# An antibody Fv against the strands of elongation factor 1-beta

This site on elongation factor 1-beta from Thermoprotei poses a mixed chemical problem. Its strands present hydrophobic side chains among charges of both signs, so a binder must cover nonpolar surface while leaving charged groups and exposed backbone with partners or access to water.

Target sequence: MGSEVAVVIKVLPDEPGVDLDRMAEDIKKALPPEYKLMRYEKEPIAFGLEALKLLIFMPEDFEGGTSQLENIIKKVNRVSEVEILMVTRMTL

Starting Fv: VH: QVQLVQSGAEVKKPGASVKVSCKASGYTFTDHPINWMRQAPGQGLEWMGWINPDSGDTTYADKFQGRVTFTLDTSISTAYMELSRLRSDDTAVYYCARENKGKDPALDYWGQGTLVTVSS VL: DVVMTQSPLSLPVTLGQPASISCRSSQSKLEGGVNPLLHWYLQKPGQSPQLLIYLLVFRDSGVPDRFSGSGSGTDFTLKISRVEAEDVGVYYCMQNADGRITFGQGTKLEIK

In silico complex, binder last:
């Protein structure tokens, strides 16, 4: 129950045309139960390439922090790059 | 449909007080804090503070501390902002806005604004 | 307190062309190492402000996909890929730092 942080993440696929809805589902399945994928959006970047933007809640004091989250997402199929854009404190 | 309806325009003299109401509908009033902002003519938005309808807790921006009071009447889902010792530079449109519960303190619904004119 | 600085303050744009609005925060981290929240608002002429983008990148319901938010650290950007007539108004960035809200000065977008 402790305090949570919201993490805003940008994910790039390894090539244009990747099914980002499937990627988001694969990410959700890869997350430990303490991490919650709350929503995602797609953002056009360039011709044919889209980024996946994620909102993930995690415990503020969970071991590994955002570095572990980055590593988990980087191992998901078709993921090329992961960038943490924002880590913000949840208001409870 | 979520809606915030504010009281009508006011004309006041310097030194007076004004009380603006903000009636909420379409959601559970106590689930969402109410923030107050103002906007002087031709100027940008300025945050005045907020009130939590669940707890009654308030926070006031430093500029308004001691002059502004936020209150509630939860039986009619209404928030109030009272500003005292009015000056001519308090002339502005005053807004209430609901803090979104699912988007960490985004102000997702705004009242229509209340023009308060302070003139000698 | 967090200070938000917008640029430009006035942005004349030709219809159909892109627009970009920058917002810079005086600090990237709060106590405890987290970032302040960042949102974007649009105030159309004669209207109340409306939420456009929340949590840096997420469009509010009904916001067209030609709007996007980006950035990190202290530098944030709102982009409009193709400006339409209904996009006219004043754009505000907003940060929330531990319950205290600060707006940028506003950027007036107008069609030239």
């Amino acid at each position: 129950m402790g305090s949570e942080v919201a993490v805003v993440i940008k994910v790039l696929p390894d090539e244009p045309g990747v099914d980002l809805d499937r990627m988001a589902e694969d990410i959700k399945k890869a997350l430990p139960p303490e991490y919650k994928l709350m929503r995602y959006e797609k953002e056009p970047i360039a011709f044919g390439l889209e980024a996946l933007k994620l909102l993930i809640f995690m415990p503020e004091d969970f071991e590994g922090g955002t570095s572990q989250l980055e590593n988990i997402i980087k191992k998901v199929n078709r993921v090329s790059e992961v960038e943490i854009l924002m880590v913000t404190r949840m208001t409870l | 449909q979520v809606q915030l309806v504010q009281s009508g325009a006011e004309v006041k003299k310097p030194g007076a007080s004004v009380k603006v109401s903000c009636k909420a509908s379409g959601y559970t009033f106590t689930d969402h804090p109410i923030n107050w902002m103002r906007q002087a003519p031709g100027q940008g938005l300025e945050w005045m503070g907020w009130i939590n309808p669940d707890s009654g807790d308030t926070t006031y921006a430093d500029k308004f501390q001691g002059r502004v009071t936020f209150t509630l009447d939860t039986s009619i889902s209404t928030a109030y902002m009272e500003l005292s010792r009015l000056r001519s530079d308090d002339t502005a449109v005053y807004y209430c806005a609901r803090e979104n519960k699912g988007k960490d303190p985004a102000l997702d619904y705004w009242g229509q604004g209340t023009l308060v004119t302070v003139s000698s | 307190d967090v200070v938000m600085t917008q640029s430009p303050l006035s942005l004349p744009v030709t219809l159909g062309q892109p627009a970009s609005i920058s917002c810079r925060s005086s600090q990237s981290k709060l106590e405890g190492g987290v970032n302040p929240l960042l949102h974007w608002y649009l105030q159309k002429p004669g209207q109340s402000p409306q939420l456009l983008i929340y949590l840096l990148v997420f469009r509010d319901s009904g916001v067209p996909d030609r709007f996007s938010g980006s950035g990190s650290g202290t530098d944030f950007t709102l982009k409009i890929s193709r400006v339409e007539a209904e996009d006219v108004g004043v754009y505000y960035c907003m940060q929330n730092a531990d319950g205290r809200i600060t707006f940028g000065q506003g950027t007036k977008l107008e069609i030239k």

Every structure here, and every gain, loss or lack of change, is a computational estimate rather than a measurement. Binder residues carry H: for the heavy chain or L: for the light chain, and target residues have no prefix. Numbering is sequential along each chain. Each mutant is built on and compared with the current lead, initially the starting Fv.

## CDR-H3 and the light-chain contact surface

The predicted effect of H:K101Y on binding is neutral. The CDR-H3 lysine has no stable target contact, whereas tyrosine rests against L92 at the target's C-terminus. An aromatic ring suits leucine, but this contact alone appears to add little, and the mutation is not kept.

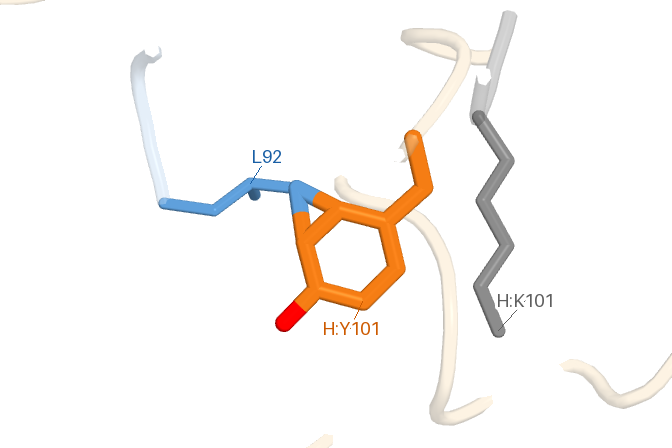
H:K101Y beside L92, with the old side chain in gray, the new one in orange and the target in blue. Each close-up shows one of several predicted models, with close polar atoms joined by dashes; the discussion ignores those that don't recur across predictions.

L:L30A+L:R59P is expected to leave the strength of the complex about unchanged. In CDR-L1, alanine gives up a marginal contact with R89. In CDR-L2, arginine forms a salt bridge and a backbone hydrogen bond with E41 but lies near the positive K53. Proline instead packs against E41 and makes a backbone hydrogen bond to R39. Elsewhere, L:V34 loses contact with V87. Relief of repulsion may offset the lost salt bridge, and the current lead stands.

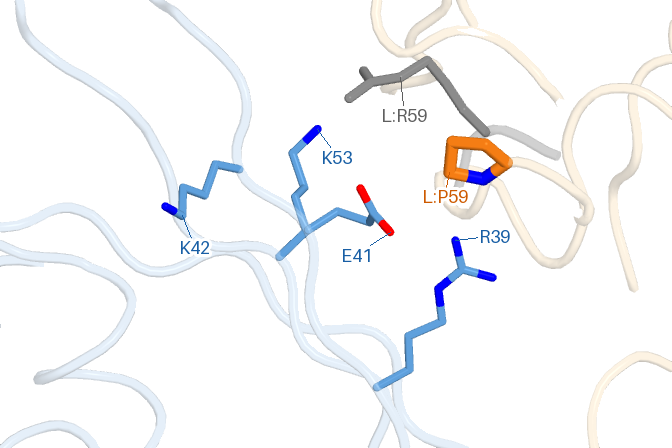
L:R59P with target residues R39, E41, K42 and K53.

The L:V34R mutant is predicted to engage the target less strongly than the current lead. This CDR-L1 valine lies against V87, T88 and R89. Arginine keeps V87, reaches V5 and pairs with E60, but leaves T88 and R89. The salt bridge probably fails to repay the cost of confining a flexible, charged side chain here, so valine stays.

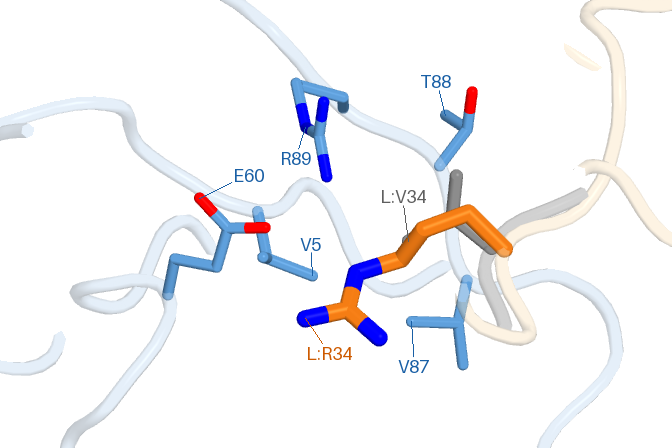
L:V34R among V5, E60, V87, T88 and R89.

The computed outcome of H:D104T is a gain in binding. The CDR-H3 aspartate only grazes M90, and threonine has no persistent contact, although H:K101 now settles against L92. The contacts at the mutated position do not explain the gain; removing the charge may let the loop sit differently. This mutant becomes the current lead.

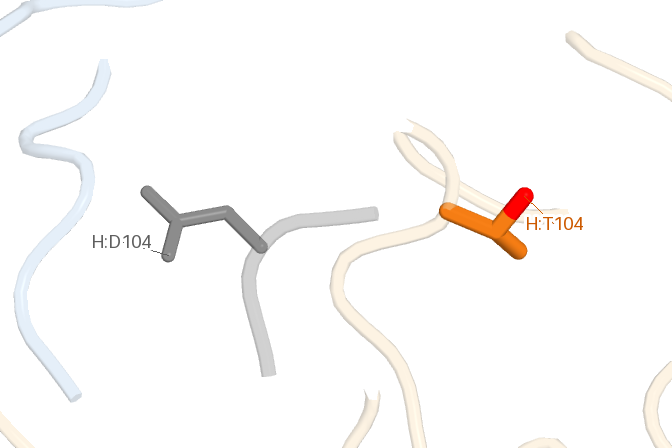
H:D104T, with the old binder laid onto the new pose and no target residue near enough to draw.

The predicted effect of L:Y54D+L:V57D+L:D98I on binding is strongly negative. In the current lead, framework residue L:Y54 packs against and hydrogen-bonds to R39, L:V57 in CDR-L2 contacts K53, and L:D98 in CDR-L3 forms a salt bridge with R89. The mutant cannot be placed reliably, so its contacts are unknown. Aspartates near basic residues might seem complementary, but they offer little packing surface, and isoleucine cannot form an ion pair. Any of these changes could contribute, and none is kept.

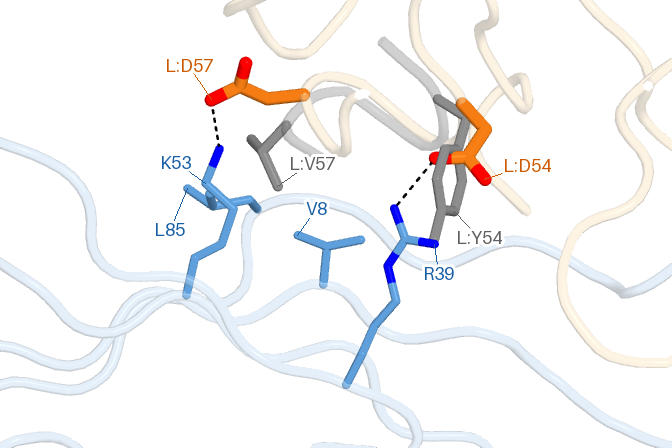
L:Y54D and L:V57D with V8, R39, K53 and L85.

## Around the target's C-terminal strand and tail

H:T104G+H:P105Q+L:V34Y is expected to strengthen the complex. In CDR-H3, glycine brushes M90 where threonine had no stable contact. Glutamine preserves proline's packing against M90 and adds a hydrogen bond to the T91 backbone. In CDR-L1, tyrosine retains valine's contacts with V87, T88 and R89, extends to V5 and E60, and hydrogen-bonds to E60.

Elsewhere, H:K101 gains packing against E4 and M90 and a salt bridge with E4. H:K103 leaves M38, L:L56 leaves L85, and L:N35 loses its backbone hydrogen bond to T88. Broader coverage and new polar partners plausibly outweigh these losses, though no single mutation can take the credit. All three enter the current lead.

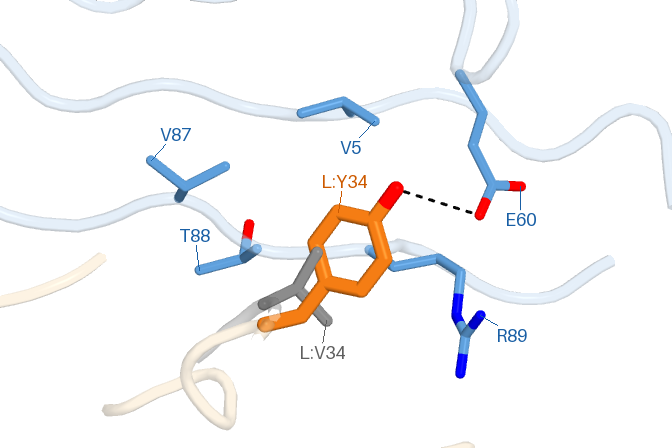
L:V34Y among V5, E60, V87, T88 and R89.

The H:N52S mutant is predicted to bind about as strongly as the current lead. The CDR-H2 asparagine just reaches L92, and the shorter serine makes no lasting contact. So peripheral an interaction seems to matter little, and asparagine stays.

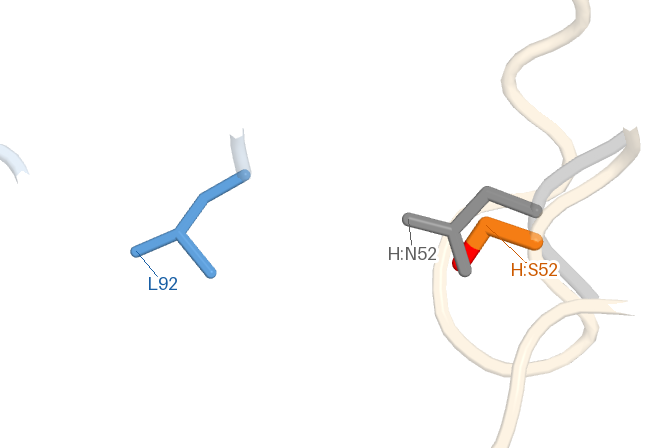
H:N52S near target residue L92.

The computed outcome of L:Y34R is a loss of binding. Arginine still lies along V87, T88 and R89, but lacks tyrosine's packing against V5 and E60 and its hydrogen bond to E60. Arginine has now fallen behind both valine and tyrosine, with different contacts each time, which suggests that this CDR-L1 position prefers an uncharged packing surface. Tyrosine is retained.

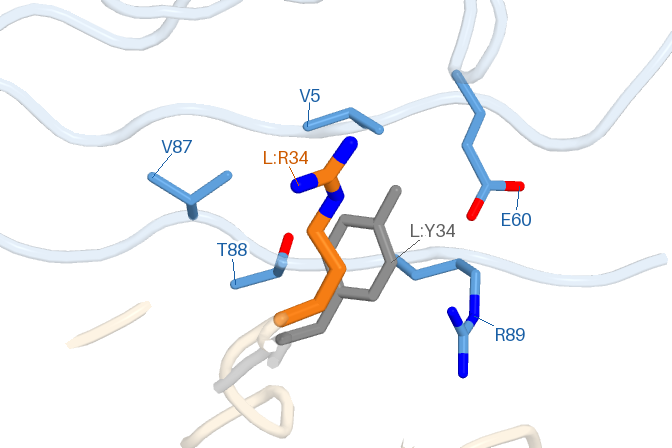
L:Y34R with V5, E60, V87, T88 and R89.

The modelled effect of H:W50Q+L:N35P+L:L55S on binding is strongly negative. Neither residue at H:50 in CDR-H2 holds a target contact, and both residues at L:55 in CDR-L2 touch the target's L55. In CDR-L1, L:N35 packs against M86 and V87 and hydrogen-bonds to the V87 backbone through its own backbone and side chain. Proline has only a backbone hydrogen bond to T88.

The L:D98 salt bridge with R89 also disappears, as does the packing of L:L37 against M90 and L:L56 against M86. New contacts with M86 and Y40 apparently do not compensate. Proline lacks both a backbone NH and a polar side chain, making it a plausible cause, but the other mutations may share the blame. All are dropped.

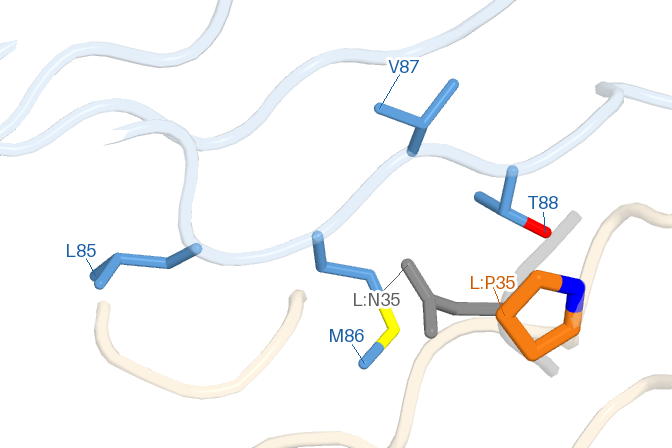
L:N35P alongside L85, M86, V87 and T88.

L:L37P is expected to leave the complex about as strong as before. The CDR-L1 leucine touches T88 and M90, while proline reaches only T88. L:N35 regains its backbone hydrogen bond to T88 and L:L56 returns to L85, but H:K101 loses E4 and H:Q105 loses M90. These shifts may cancel, and the current lead stands.

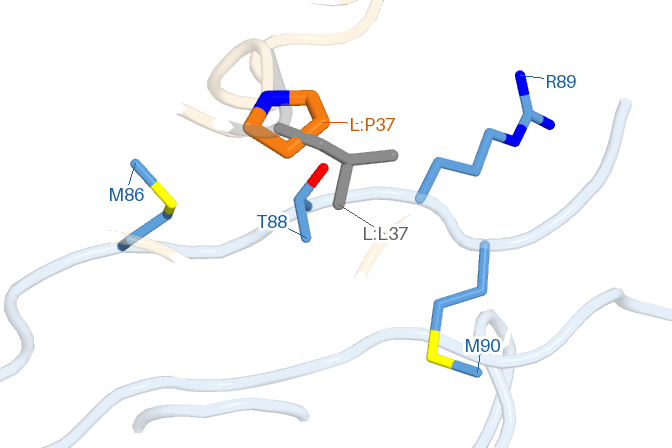
L:L37P with M86, T88, R89 and M90.

## CDR-L2 and the face of the strands

The L:R59K mutant is predicted to engage the target about as strongly as the current lead. Lysine preserves the E41 salt bridge and the backbone hydrogen bonds to R39 and E41, without arginine's close approach to K53. Either cation appears to serve, and arginine stays.

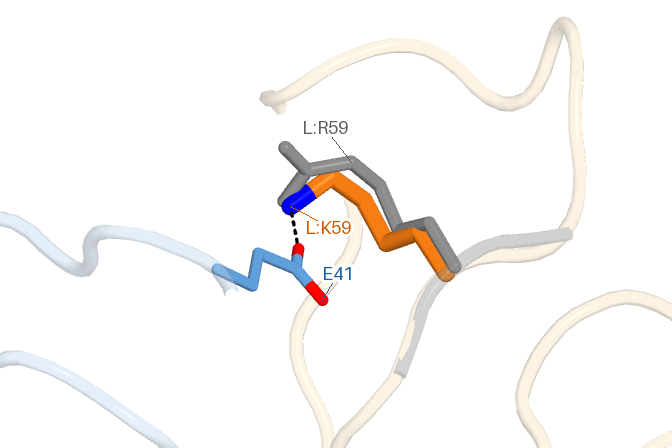
L:R59K beside target residue E41.

The computed outcome of L:L38Y+L:L55Y+L:R59Y is a large loss of binding. At L:38 in CDR-L1, both residues merely skim M86. L:Y55 keeps the contact with target L55 and adds A6 and V8. L:Y59 keeps the backbone hydrogen bond to R39 and packs against and hydrogen-bonds to E41, but forfeits the salt bridge.

Contacts appear elsewhere with Y40 and K53, while packing is lost between H:K101 and E4, H:Q105 and M90, and L:N35 and V87. The earlier mutant containing L:R59P tolerated losing the salt bridge, so added bulk shifting the interface seems a likelier explanation. No tyrosine is tested separately, and none is kept.

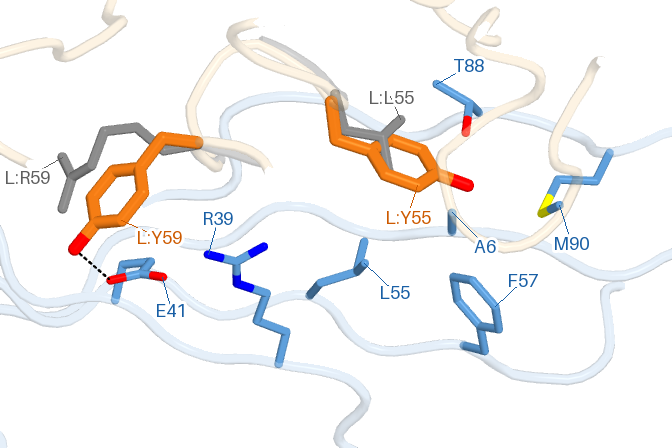
L:L55Y and L:R59Y with target residues including A6, R39, E41 and L55.

## Loops along the stretch from L85 to L92

The predicted effect of H:K101Y+L:L37A on binding is positive. The CDR-H3 lysine packs against E4 and M90 and forms a salt bridge with E4. Tyrosine hydrogen-bonds to E4 and nestles among F57, M90 and L92, a good match for a ring with a polar tip. In CDR-L1, alanine gives up M90, keeps T88 and adds a backbone hydrogen bond to it. L:N35 also regains its bond to T88, while L:Y34 loses contact there.

H:K101Y alone was neutral in the starting Fv. The smaller L:A37 or the altered CDR-H3 may help the ring seat, or alanine may help in its own right. Both mutations enter the current lead.

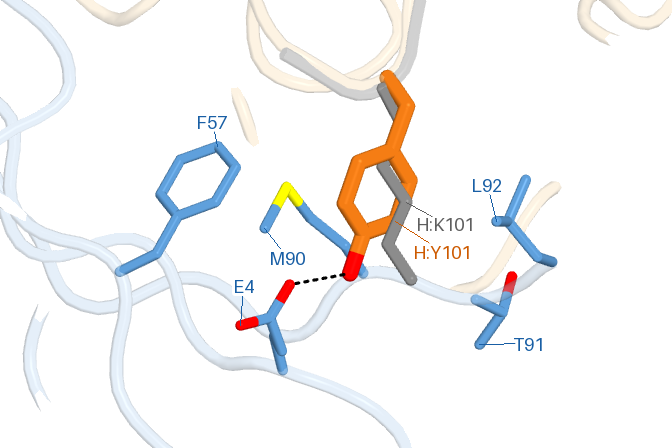
H:K101Y among E4, F57, M90, T91 and L92.

L:L56I is expected to make no real difference to the strength of the complex. Both isomers at this CDR-L2 position cover L85 and M86, and framework residue L:S72 gains contact with L85. The patch seems to accept either aliphatic shape, and leucine stays.

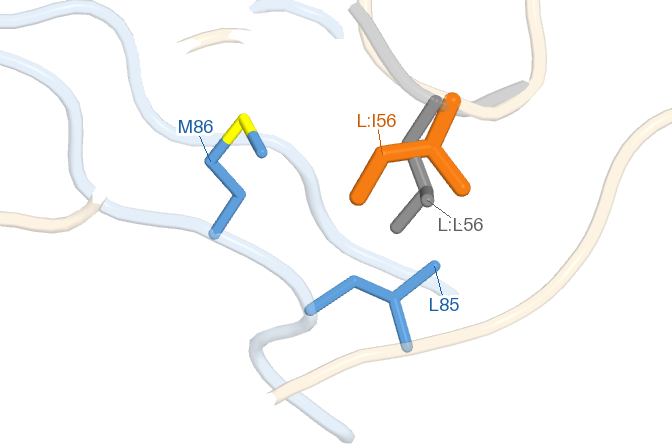
L:L56I against L85 and M86.

The L:P36S mutant is predicted to bind about as strongly as the current lead. Proline and serine both make only glancing contact with M86 and T88, suggesting that CDR-L1 does not depend on the ring here. The mutation is not carried forward.

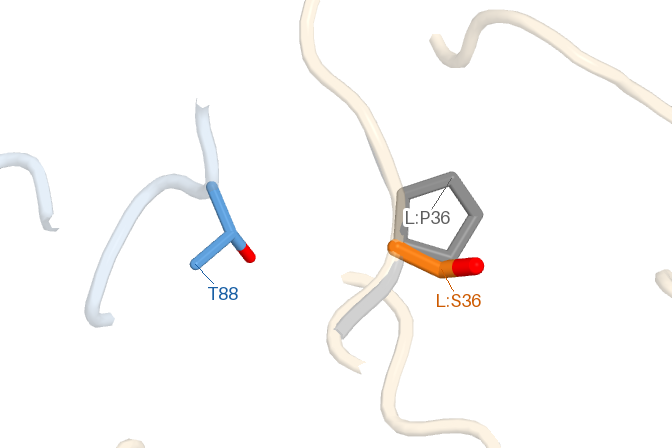
L:P36S near target residue T88.

## The interface as a whole

The best design is the starting Fv with H:K101Y+H:D104G+H:P105Q+L:V34Y+L:L37A. It is predicted to bind far better than the start, with a confidently modelled interface.

Final Fv: VH: QVQLVQSGAEVKKPGASVKVSCKASGYTFTDHPINWMRQAPGQGLEWMGWINPDSGDTTYADKFQGRVTFTLDTSISTAYMELSRLRSDDTAVYYCARENYGKGQALDYWGQGTLVTVSS VL: DVVMTQSPLSLPVTLGQPASISCRSSQSKLEGGYNPALHWYLQKPGQSPQLLIYLLVFRDSGVPDRFSGSGSGTDFTLKISRVEAEDVGVYYCMQNADGRITFGQGTKLEIK

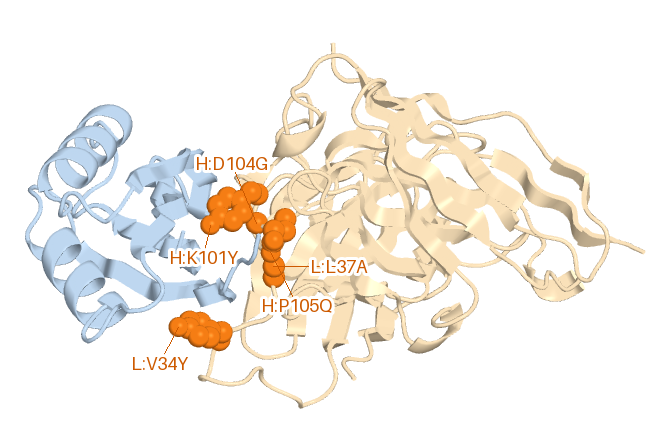
The final complex, with the target in pale blue, the binder in pale orange and side chains that differ from the start as orange spheres.

The predictions favor a CDR-L1 that follows the target's C-terminal strand, with tyrosine at L:34, asparagine at L:35 bonding to the V87 backbone, and a small residue at L:37 against T88. In CDR-H3, they favor tyrosine at H:101 among F57, M90 and L92, an uncharged H:104, and glutamine at H:105 reaching the T91 backbone. Most of these preferences rest on combined mutations.

The favored designs also keep hydrophobic side chains from L:55 to L:58, including L:F58, which spans V8, L55 and their neighbors but is never varied. L:Y54 hydrogen-bonds to R39, acidic L:D98 pairs with R89, and either arginine or lysine at L:59 pairs with E41. The predictions argue against arginine at L:34 and against the combinations that put proline at L:35, crowd the light chain with tyrosines, or replace L:Y54 and L:V57 with aspartates while removing the charge at L:98.